Designing a minibinder against a Eubacteriales acetyltransferase

The starting design is an 83-residue minibinder that lays its first strand alongside the N-terminal strand of its target, an acetyltransferase from Eubacteriales. All structures and outcomes here are computed; none has been measured.

Target sequence: MLIRQASEQDLSDITDLLQAMDGEVTIDDGEAAKIWRKMQEYPYYKAFVVEENYRIIAACSLIIIDNLGHRGAKLAIAENMIVSQEYRGCGIGTMLMQFVMDEAKEEKCYKLMLSSNKKRLPAHDFYQKLGFQQHGISFMVEFDP

Starting design: NSPNSLVVTQADPDRAYRLERVAREIFVKAYGDGWTFIVVIIRPSKDGKYFYYVYTFKNPKTKRQIRVYLDANGDLLEIVEKQ

Modelled complex:
Amino acid sequence: MLIRQASEQDLSDITDLLQAMDGEVTIDDGEAAKIWRKMQEYPYYKAFVVEENYRIIAACSLIIIDNLGHRGAKLAIAENMIVSQEYRGCGIGTMLMQFVMDEAKEEKCYKLMLSSNKKRLPAHDFYQKLGFQQHGISFMVEFDP
Amino acid sequence: NSPNSLVVTQADPDRAYRLERVAREIFVKAYGDGWTFIVVIIRPSKDGKYFYYVYTFKNPKTKRQIRVYLDANGDLLEIVEKQ
């Protein structure tokens, strides 16, 4: 089992994983490549993948932003945490999230934050066991499709 | 796919898989058998000029985790206990 940074060559596998896990309609390969290239323009916006036998079985994105608060300490955000259904319950998500937490620490971030989908109650227990705190209240506004 | 872009930006999964045997031999010599290999992590050096490989072994009884750091040639860089 291998953890590494994703490259553009992994995009088709990552988008397939998103579609299979969430049932969302994914973007096409050309649009995915354009978005990926925009992501590379950020100071820190990386995708990490778990690979088993040359197959992508999990992915998570890590965003690190500069912050005026907390004496200028950086803020880390995890997004799009996905584990292949075949590999759920095997500790893959734990391993990948621990790696992402370690990356945020090495980048000297003062916290790592994420939002869990309200439809995925078992995911709350998962993050709490990793040491995440359900701290504060999150608000959102959805804009028209 | 150009050699320059692949070498600079892409990890080498093949080397990570091949060097697992080397990491295991080093680990077993230092700590004995009976530990479980958990994961290999490919990391860039701080200057981004090369990649190194981090092999994590876990004791199933004590839950201790030990990391073996190898360069691309399979030479030992460091052994560190996690935590």

Binder Val40 and Ile42 join the two strands through backbone hydrogen bonds, both to target Ile3 and Val40 also to target Met1. On one side, binder Val39 and Ile41 lie against target Met95 and Phe99, while binder Arg43 and Arg67 reach acidic residues on the same target helix. On the other, the binder's first helix meets target Leu2, Arg4, Glu51 and Tyr54. Every substitution is in the binder, and each mutant is made from and compared with the working design, the best one so far.

Would S2N+P3K+R43K strengthen the binder's modelled grip on the target?

Prediction: Yes, predicted binding strengthens, and this mutant becomes the working design. Binder Lys43 keeps the salt bridges that arginine made with target Glu103 and Glu106. Binder loop positions 2 and 3 have no lasting contact with the target before or after. The contacts do not explain the gain, and no single substitution can take the credit.

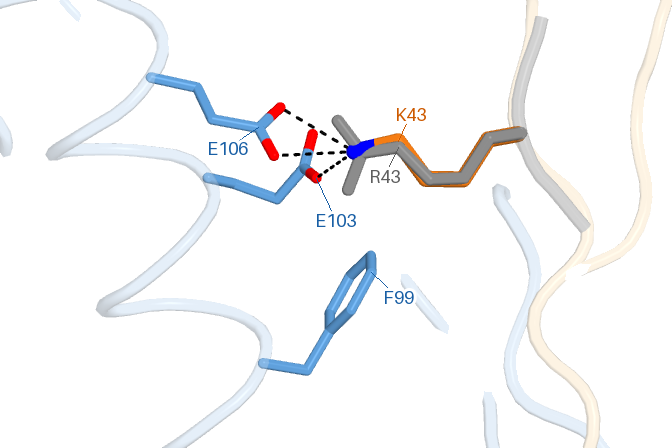
R43K is shown with the old side chain in gray, the new one in orange, and target Phe99, Glu103 and Glu106 in blue. Here and below, any dashes link polar atoms that lie close in one sampled model; the description keeps to bonds found in a majority of the models.

How does A16F+V39P+V40M compare with the working design in predicted affinity?

Prediction: It falls far short, and the mutant cannot be placed reliably on the target. In the working design, binder Ala16 grazes target Leu2, and both valines sit in the paired strand. Proline lacks a backbone NH and suits strands poorly, while the other two substitutions add bulk near target Leu2. Any of these could contribute.

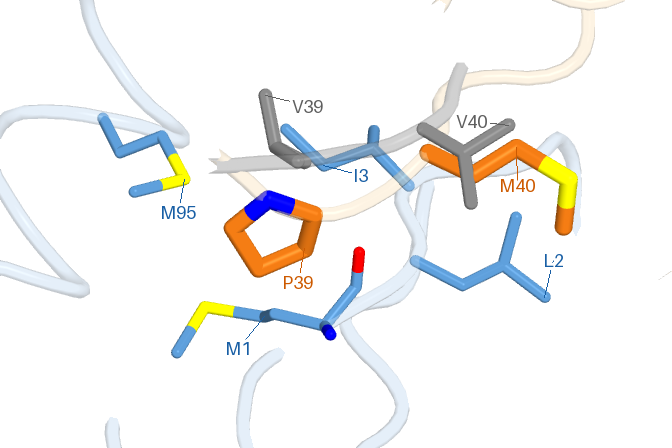
V39P+V40M is overlaid on the working design's pose beside target Met1, Leu2, Ile3 and Met95.

Can I make A11V+Y17D+V40L without expecting to lose binding?

Prediction: No, binding likely drops sharply. Binder Tyr17 rests against target Leu2 and Tyr54 and hydrogen-bonds to target Glu51; aspartate does none of this. Binder Val11 loses alanine's light touch on target Arg4, though binder Leu40 keeps the strand pairing. The hydrogen bond from binder Asp14 to target Tyr54 also disappears. Trading an aromatic ring for an acid near a glutamate is a plausible cause, but it is not tested alone.

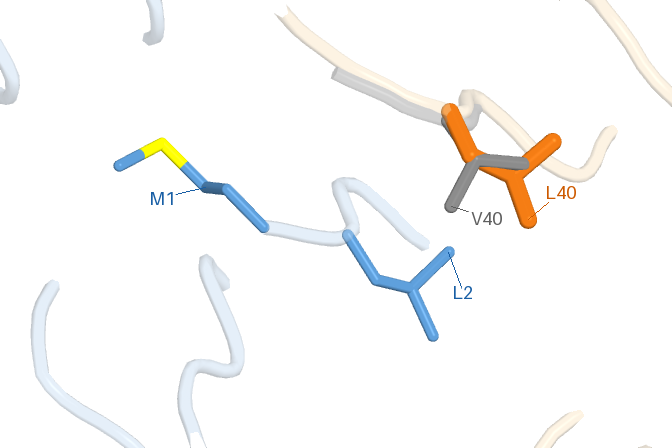
V40L is shown beside target Met1 and Leu2.

Is predicted binding preserved, improved or reduced following K82R?

Prediction: Preserved. Binder Lys82, in a loop, only brushes target Gln98, whereas arginine forms a salt bridge with target Asp102. The new pair may gain little more than it costs in lost hydration and flexibility. The working design keeps lysine.

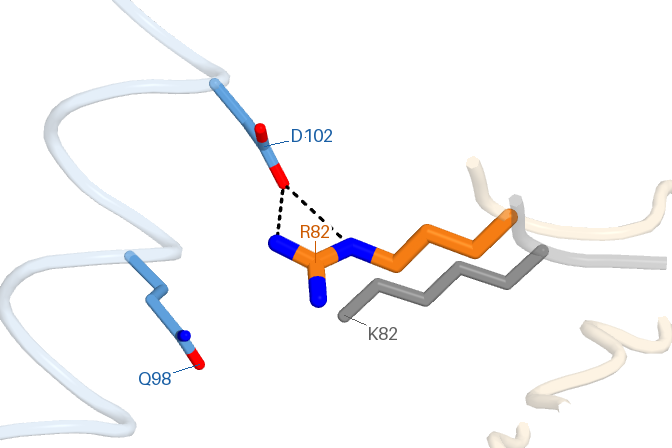
K82R is shown with target Gln98 and Asp102.

Does V40Y damage modelled binding to the target?

Prediction: It does; predicted binding suffers badly, and no dependable arrangement of the complex emerges. Binder Val40 bonds through its backbone to target Met1 and Ile3, with its side chain against target Leu2. Valine is compact and favors strands, and the much larger tyrosine probably cannot fit while the backbones stay paired.

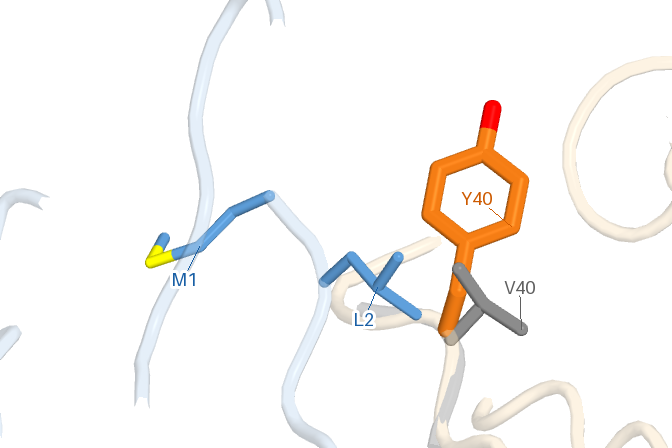
V40Y appears next to target Met1 and Leu2.

Would P13E strengthen the binder's computed hold on the target?

Prediction: Yes, predicted binding strengthens greatly, and the substitution joins the working design. Binder Pro13, in the first helix, lies against target Leu2 and Glu51. Glutamate keeps the Leu2 contact, runs alongside target Arg4 and forms a salt bridge with it. That pairing seems to outweigh the like charge of nearby target Glu51. Gains elsewhere may help too: binder Val8 now meets target Arg4, binder Val39 reaches target Met1, and binder Lys82 pairs with target Asp102.

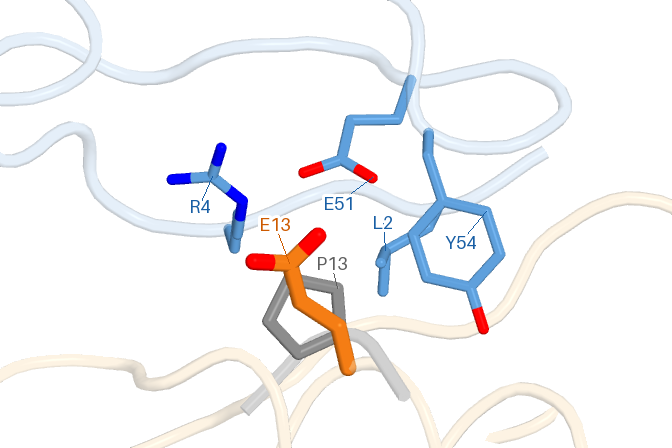
P13E is shown among target Leu2, Arg4, Glu51 and Tyr54.

How does the predicted affinity of V8E compare with that of the working design?

Prediction: It falls far short. Binder Val8, in the loop before the first helix, leans on target Arg4. Glutamate does the same, forming no salt bridge despite its opposite charge, and binder Ile38 gains a contact with target Met95. These contacts leave the large loss unexplained.

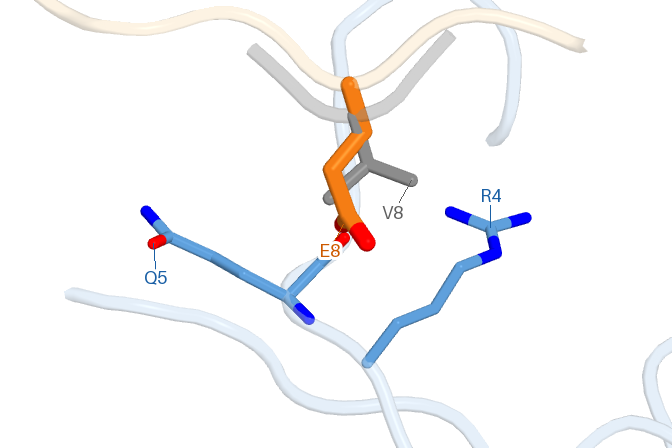
V8E is shown beside target Arg4 and Gln5.

Can I introduce V7Y+Q10V+I42M with no expected loss of binding?

Prediction: No, binding likely drops. Binder positions 7 and 10 lose their faint contacts with target Ser7 and Tyr54. Binder Met42 keeps the backbone bond to target Ile3 and the contact with Arg4, but both it and binder Glu13 let go of target Leu2. Binder Ala16 and Ile38 settle against target Leu2 and Met95, respectively, without making up the difference. Branched isoleucine may fit this strand better, though the three effects cannot be separated.

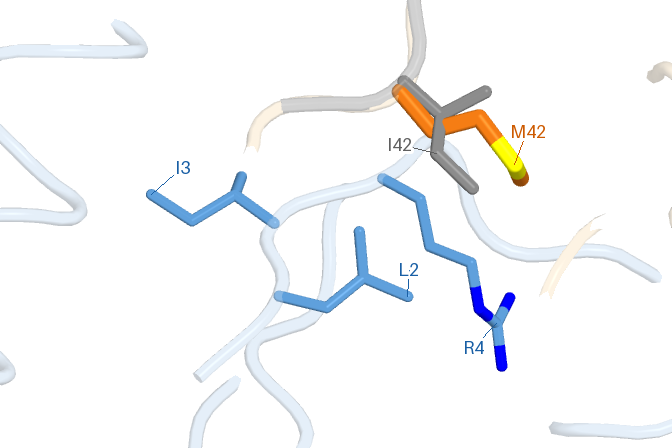
I42M is shown with target Leu2, Ile3 and Arg4.

Following R67L, is computed binding preserved, improved or reduced?

Prediction: Preserved. Binder Arg67, on the third strand, forms a salt bridge with target Asp102, while leucine makes no persistent contact. The bridge appears dispensable, perhaps because binder Lys82 pairs with the same aspartate. With no clear gain, Arg67 stays.

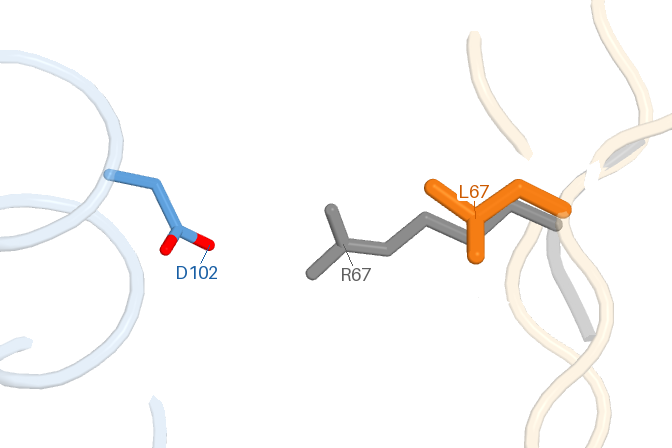
R67L is shown with target Asp102.

Does Y17R+V39P+K82H harm predicted binding?

Prediction: It does; modelled binding suffers severely. Binder Arg17 forms a salt bridge with target Glu51 and still meets Tyr54, but loses target Leu2. Binder Pro39 keeps target Met1 and Met95 while giving up Leu2 and Ile3, and the backbone bond from binder Val40 to target Met1 breaks, suggesting a distorted strand. Binder His82 only skims target Asp102, where lysine made a salt bridge. All three substitutions may share the blame.

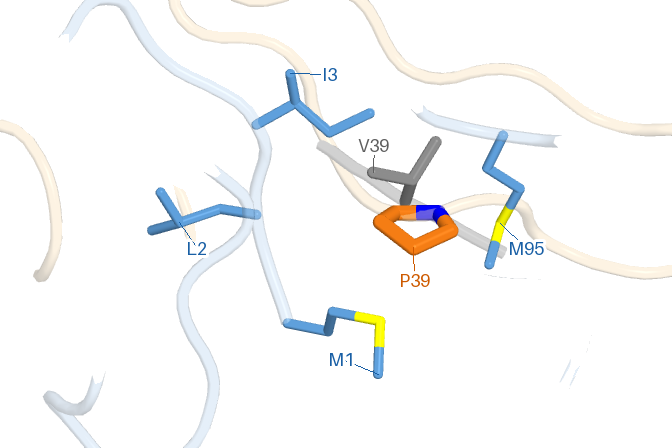
V39P is shown among target Met1, Leu2, Ile3 and Met95.

Would V8D+A16M+V39F tighten the binder's modelled grip?

Prediction: No, the predicted grip weakens greatly, and the mutant's position on the target is uncertain. In the working design, binder Val8 touches target Arg4, binder Ala16 sits at the edge of target Leu2, and binder Val39 nestles among target Met1, Leu2, Ile3 and Met95. Crowding or the new loop charge could be responsible, but there are no trustworthy new contacts to judge from.

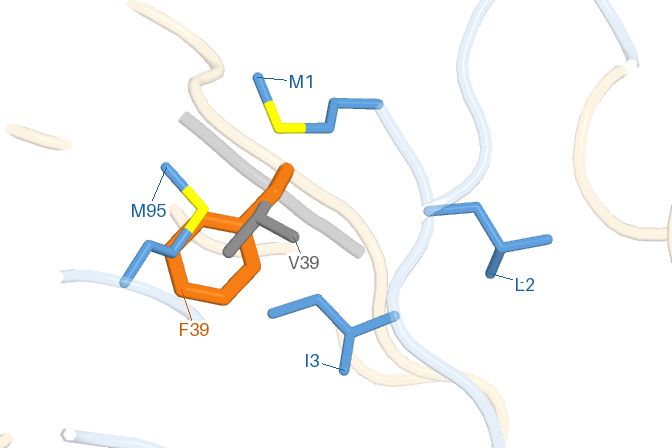
V39F is shown with target Met1, Leu2, Ile3 and Met95.

Where does V39K stand against the working design in expected affinity?

Prediction: It falls far below it. Lysine at binder position 39 keeps the contact with target Met95 but loses valine's contacts with target Met1, Leu2 and Ile3. The salt bridge from binder Lys82 to target Asp102 goes too. A long, charged side chain is probably a poor match for this hydrophobic patch.

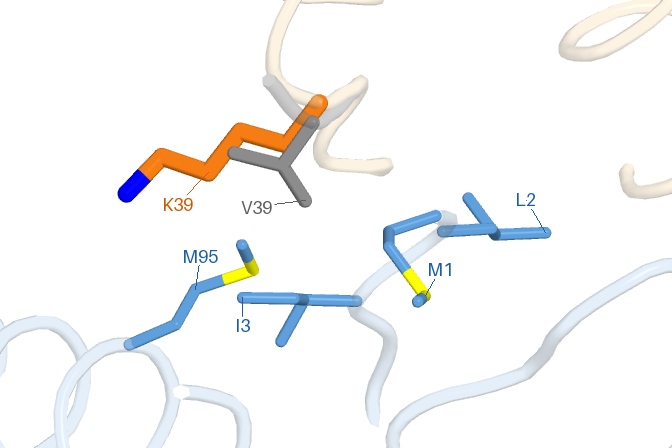
V39K appears beside target Met1, Leu2, Ile3 and Met95.

Can I use V8K+V40L+K82L and expect to keep binding?

Prediction: No, binding likely drops steeply. Binder Lys8 still touches target Arg4 but brings two positive charges together, and binder Leu82 cannot form the salt bridge to target Asp102. Binder Leu40 retains valine's contacts, yet binder Tyr17 loses target Leu2 and Glu51, and binder Glu13 no longer lies along target Arg4. Repulsion or the bulkier leucine might be shifting the binder's helix.

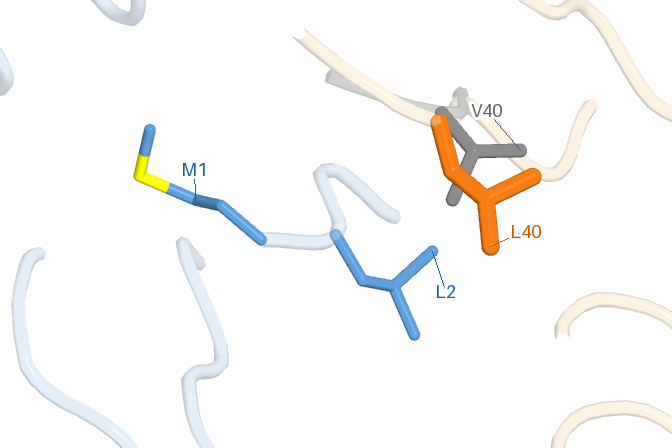
V40L appears with target Met1 and Leu2.

Is modelled binding preserved, improved or reduced following Y17K?

Prediction: Reduced. Binder Lys17 replaces tyrosine's hydrogen bond to target Glu51 with a salt bridge, but gives up the ring's contacts with target Leu2 and Tyr54. Binder Asp14, Val39 and Ile42 also lose their links to target Tyr54, Met1 and Arg4, respectively. The ring's packing seems to be worth more here than a charge pair.

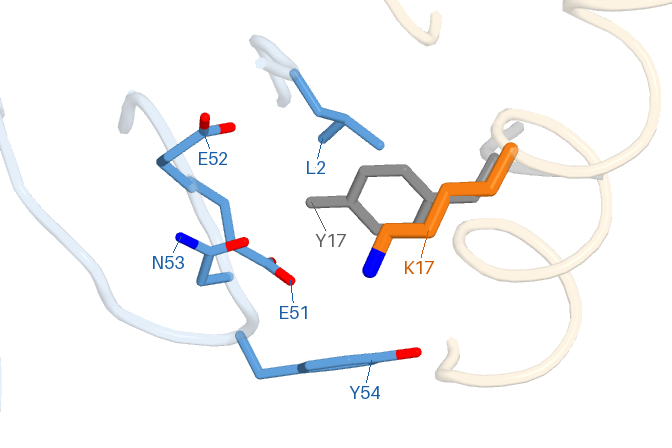
Y17K is shown with target Leu2, Glu51, Glu52, Asn53 and Tyr54.

Does F37V damage computed binding to the target?

Prediction: It does; predicted binding suffers. Binder Phe37, in the first strand, makes only glancing contact with target Met1, and valine makes none that lasts. Binder Val39 also loses target Met1 and Leu2, and binder Tyr17 loses its hydrogen bond to target Glu51. The phenylalanine may therefore help hold other interface residues in place.

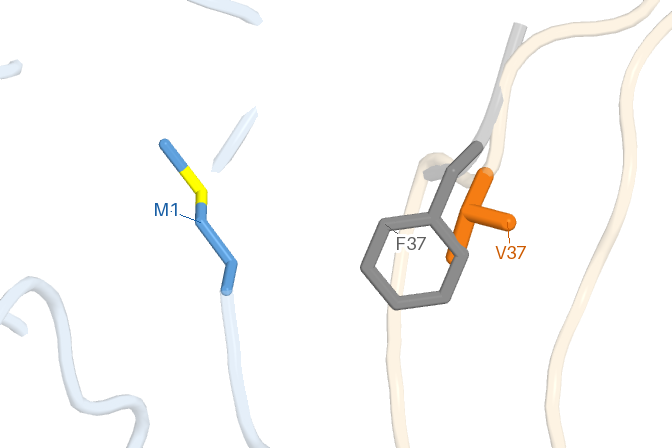
F37V is shown beside target Met1.

Would V8R+Y17K+V39F strengthen the binder's predicted grip?

Prediction: No, the modelled grip is far weaker. Binder Arg8 adds hydrogen bonds to target Ser7 and the Gln5 backbone, plus a salt bridge to target Asp10, but sits close to the positive target Arg4. Binder Lys17 again pairs with target Glu51 at the expense of the ring's packing, and binder Phe39 misses target Leu2. The added polar contacts apparently cannot offset the repulsion and lost packing.

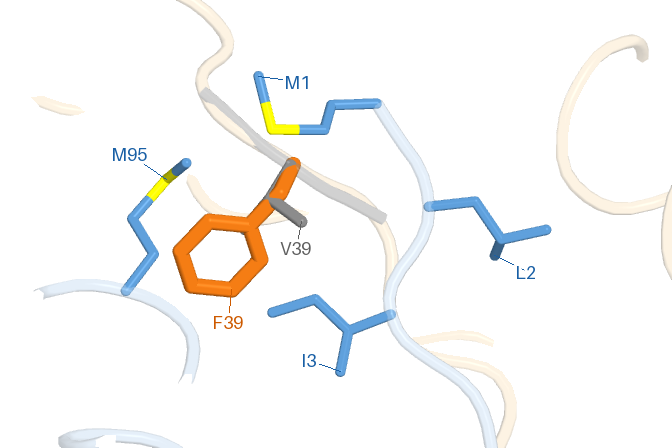
V39F appears among target Met1, Leu2, Ile3 and Met95.

The best design overall carries S2N+P3K+P13E+R43K. It is predicted to bind far better than the starting design, and its interface is modelled with confidence.

Final design: NNKNSLVVTQADEDRAYRLERVAREIFVKAYGDGWTFIVVIIKPSKDGKYFYYVYTFKNPKTKRQIRVYLDANGDLLEIVEKQ

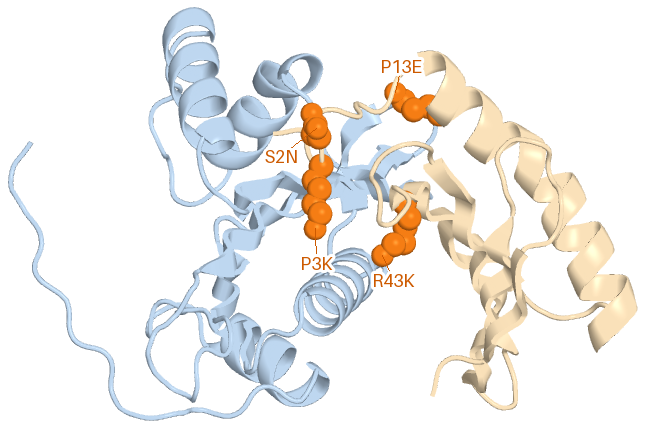
The whole final complex shows the target in pale blue and the binder in pale orange, with the side chains of S2N+P3K+P13E+R43K as orange spheres.

The predictions favor a binder that pairs with the target's N-terminal strand and covers it with compact, branched hydrophobic side chains. Binder Val39 and Val40 have the clearest support, Ile42 is changed only alongside other residues, and Ile41, against target Ile3 and Phe99, is untested. Binder Phe37 is worth keeping despite its slight direct contact. On the binder's helix, they favor Glu13 to pair with target Arg4, the only single substitution to give a gain, and Tyr17 to span target Leu2, Glu51 and Tyr54. Valine suits binder loop position 8.

Facing the acidic target helix, binder Lys43 keeps a positive charge by target Glu103 and Glu106, while adding or removing one salt bridge to target Asp102 can leave predicted binding about the same. The predictions argue against lysine at binder position 39, tyrosine at 40, glutamate at 8, and losing the ring at 17 or 37. Proline or phenylalanine at 39, leucine or methionine at 40, and other charges at 8 also look risky, though they appear only in combinations. Above all, the predictions favor adding charge pairs only where the strand pairing and the packing around target Leu2 stay intact.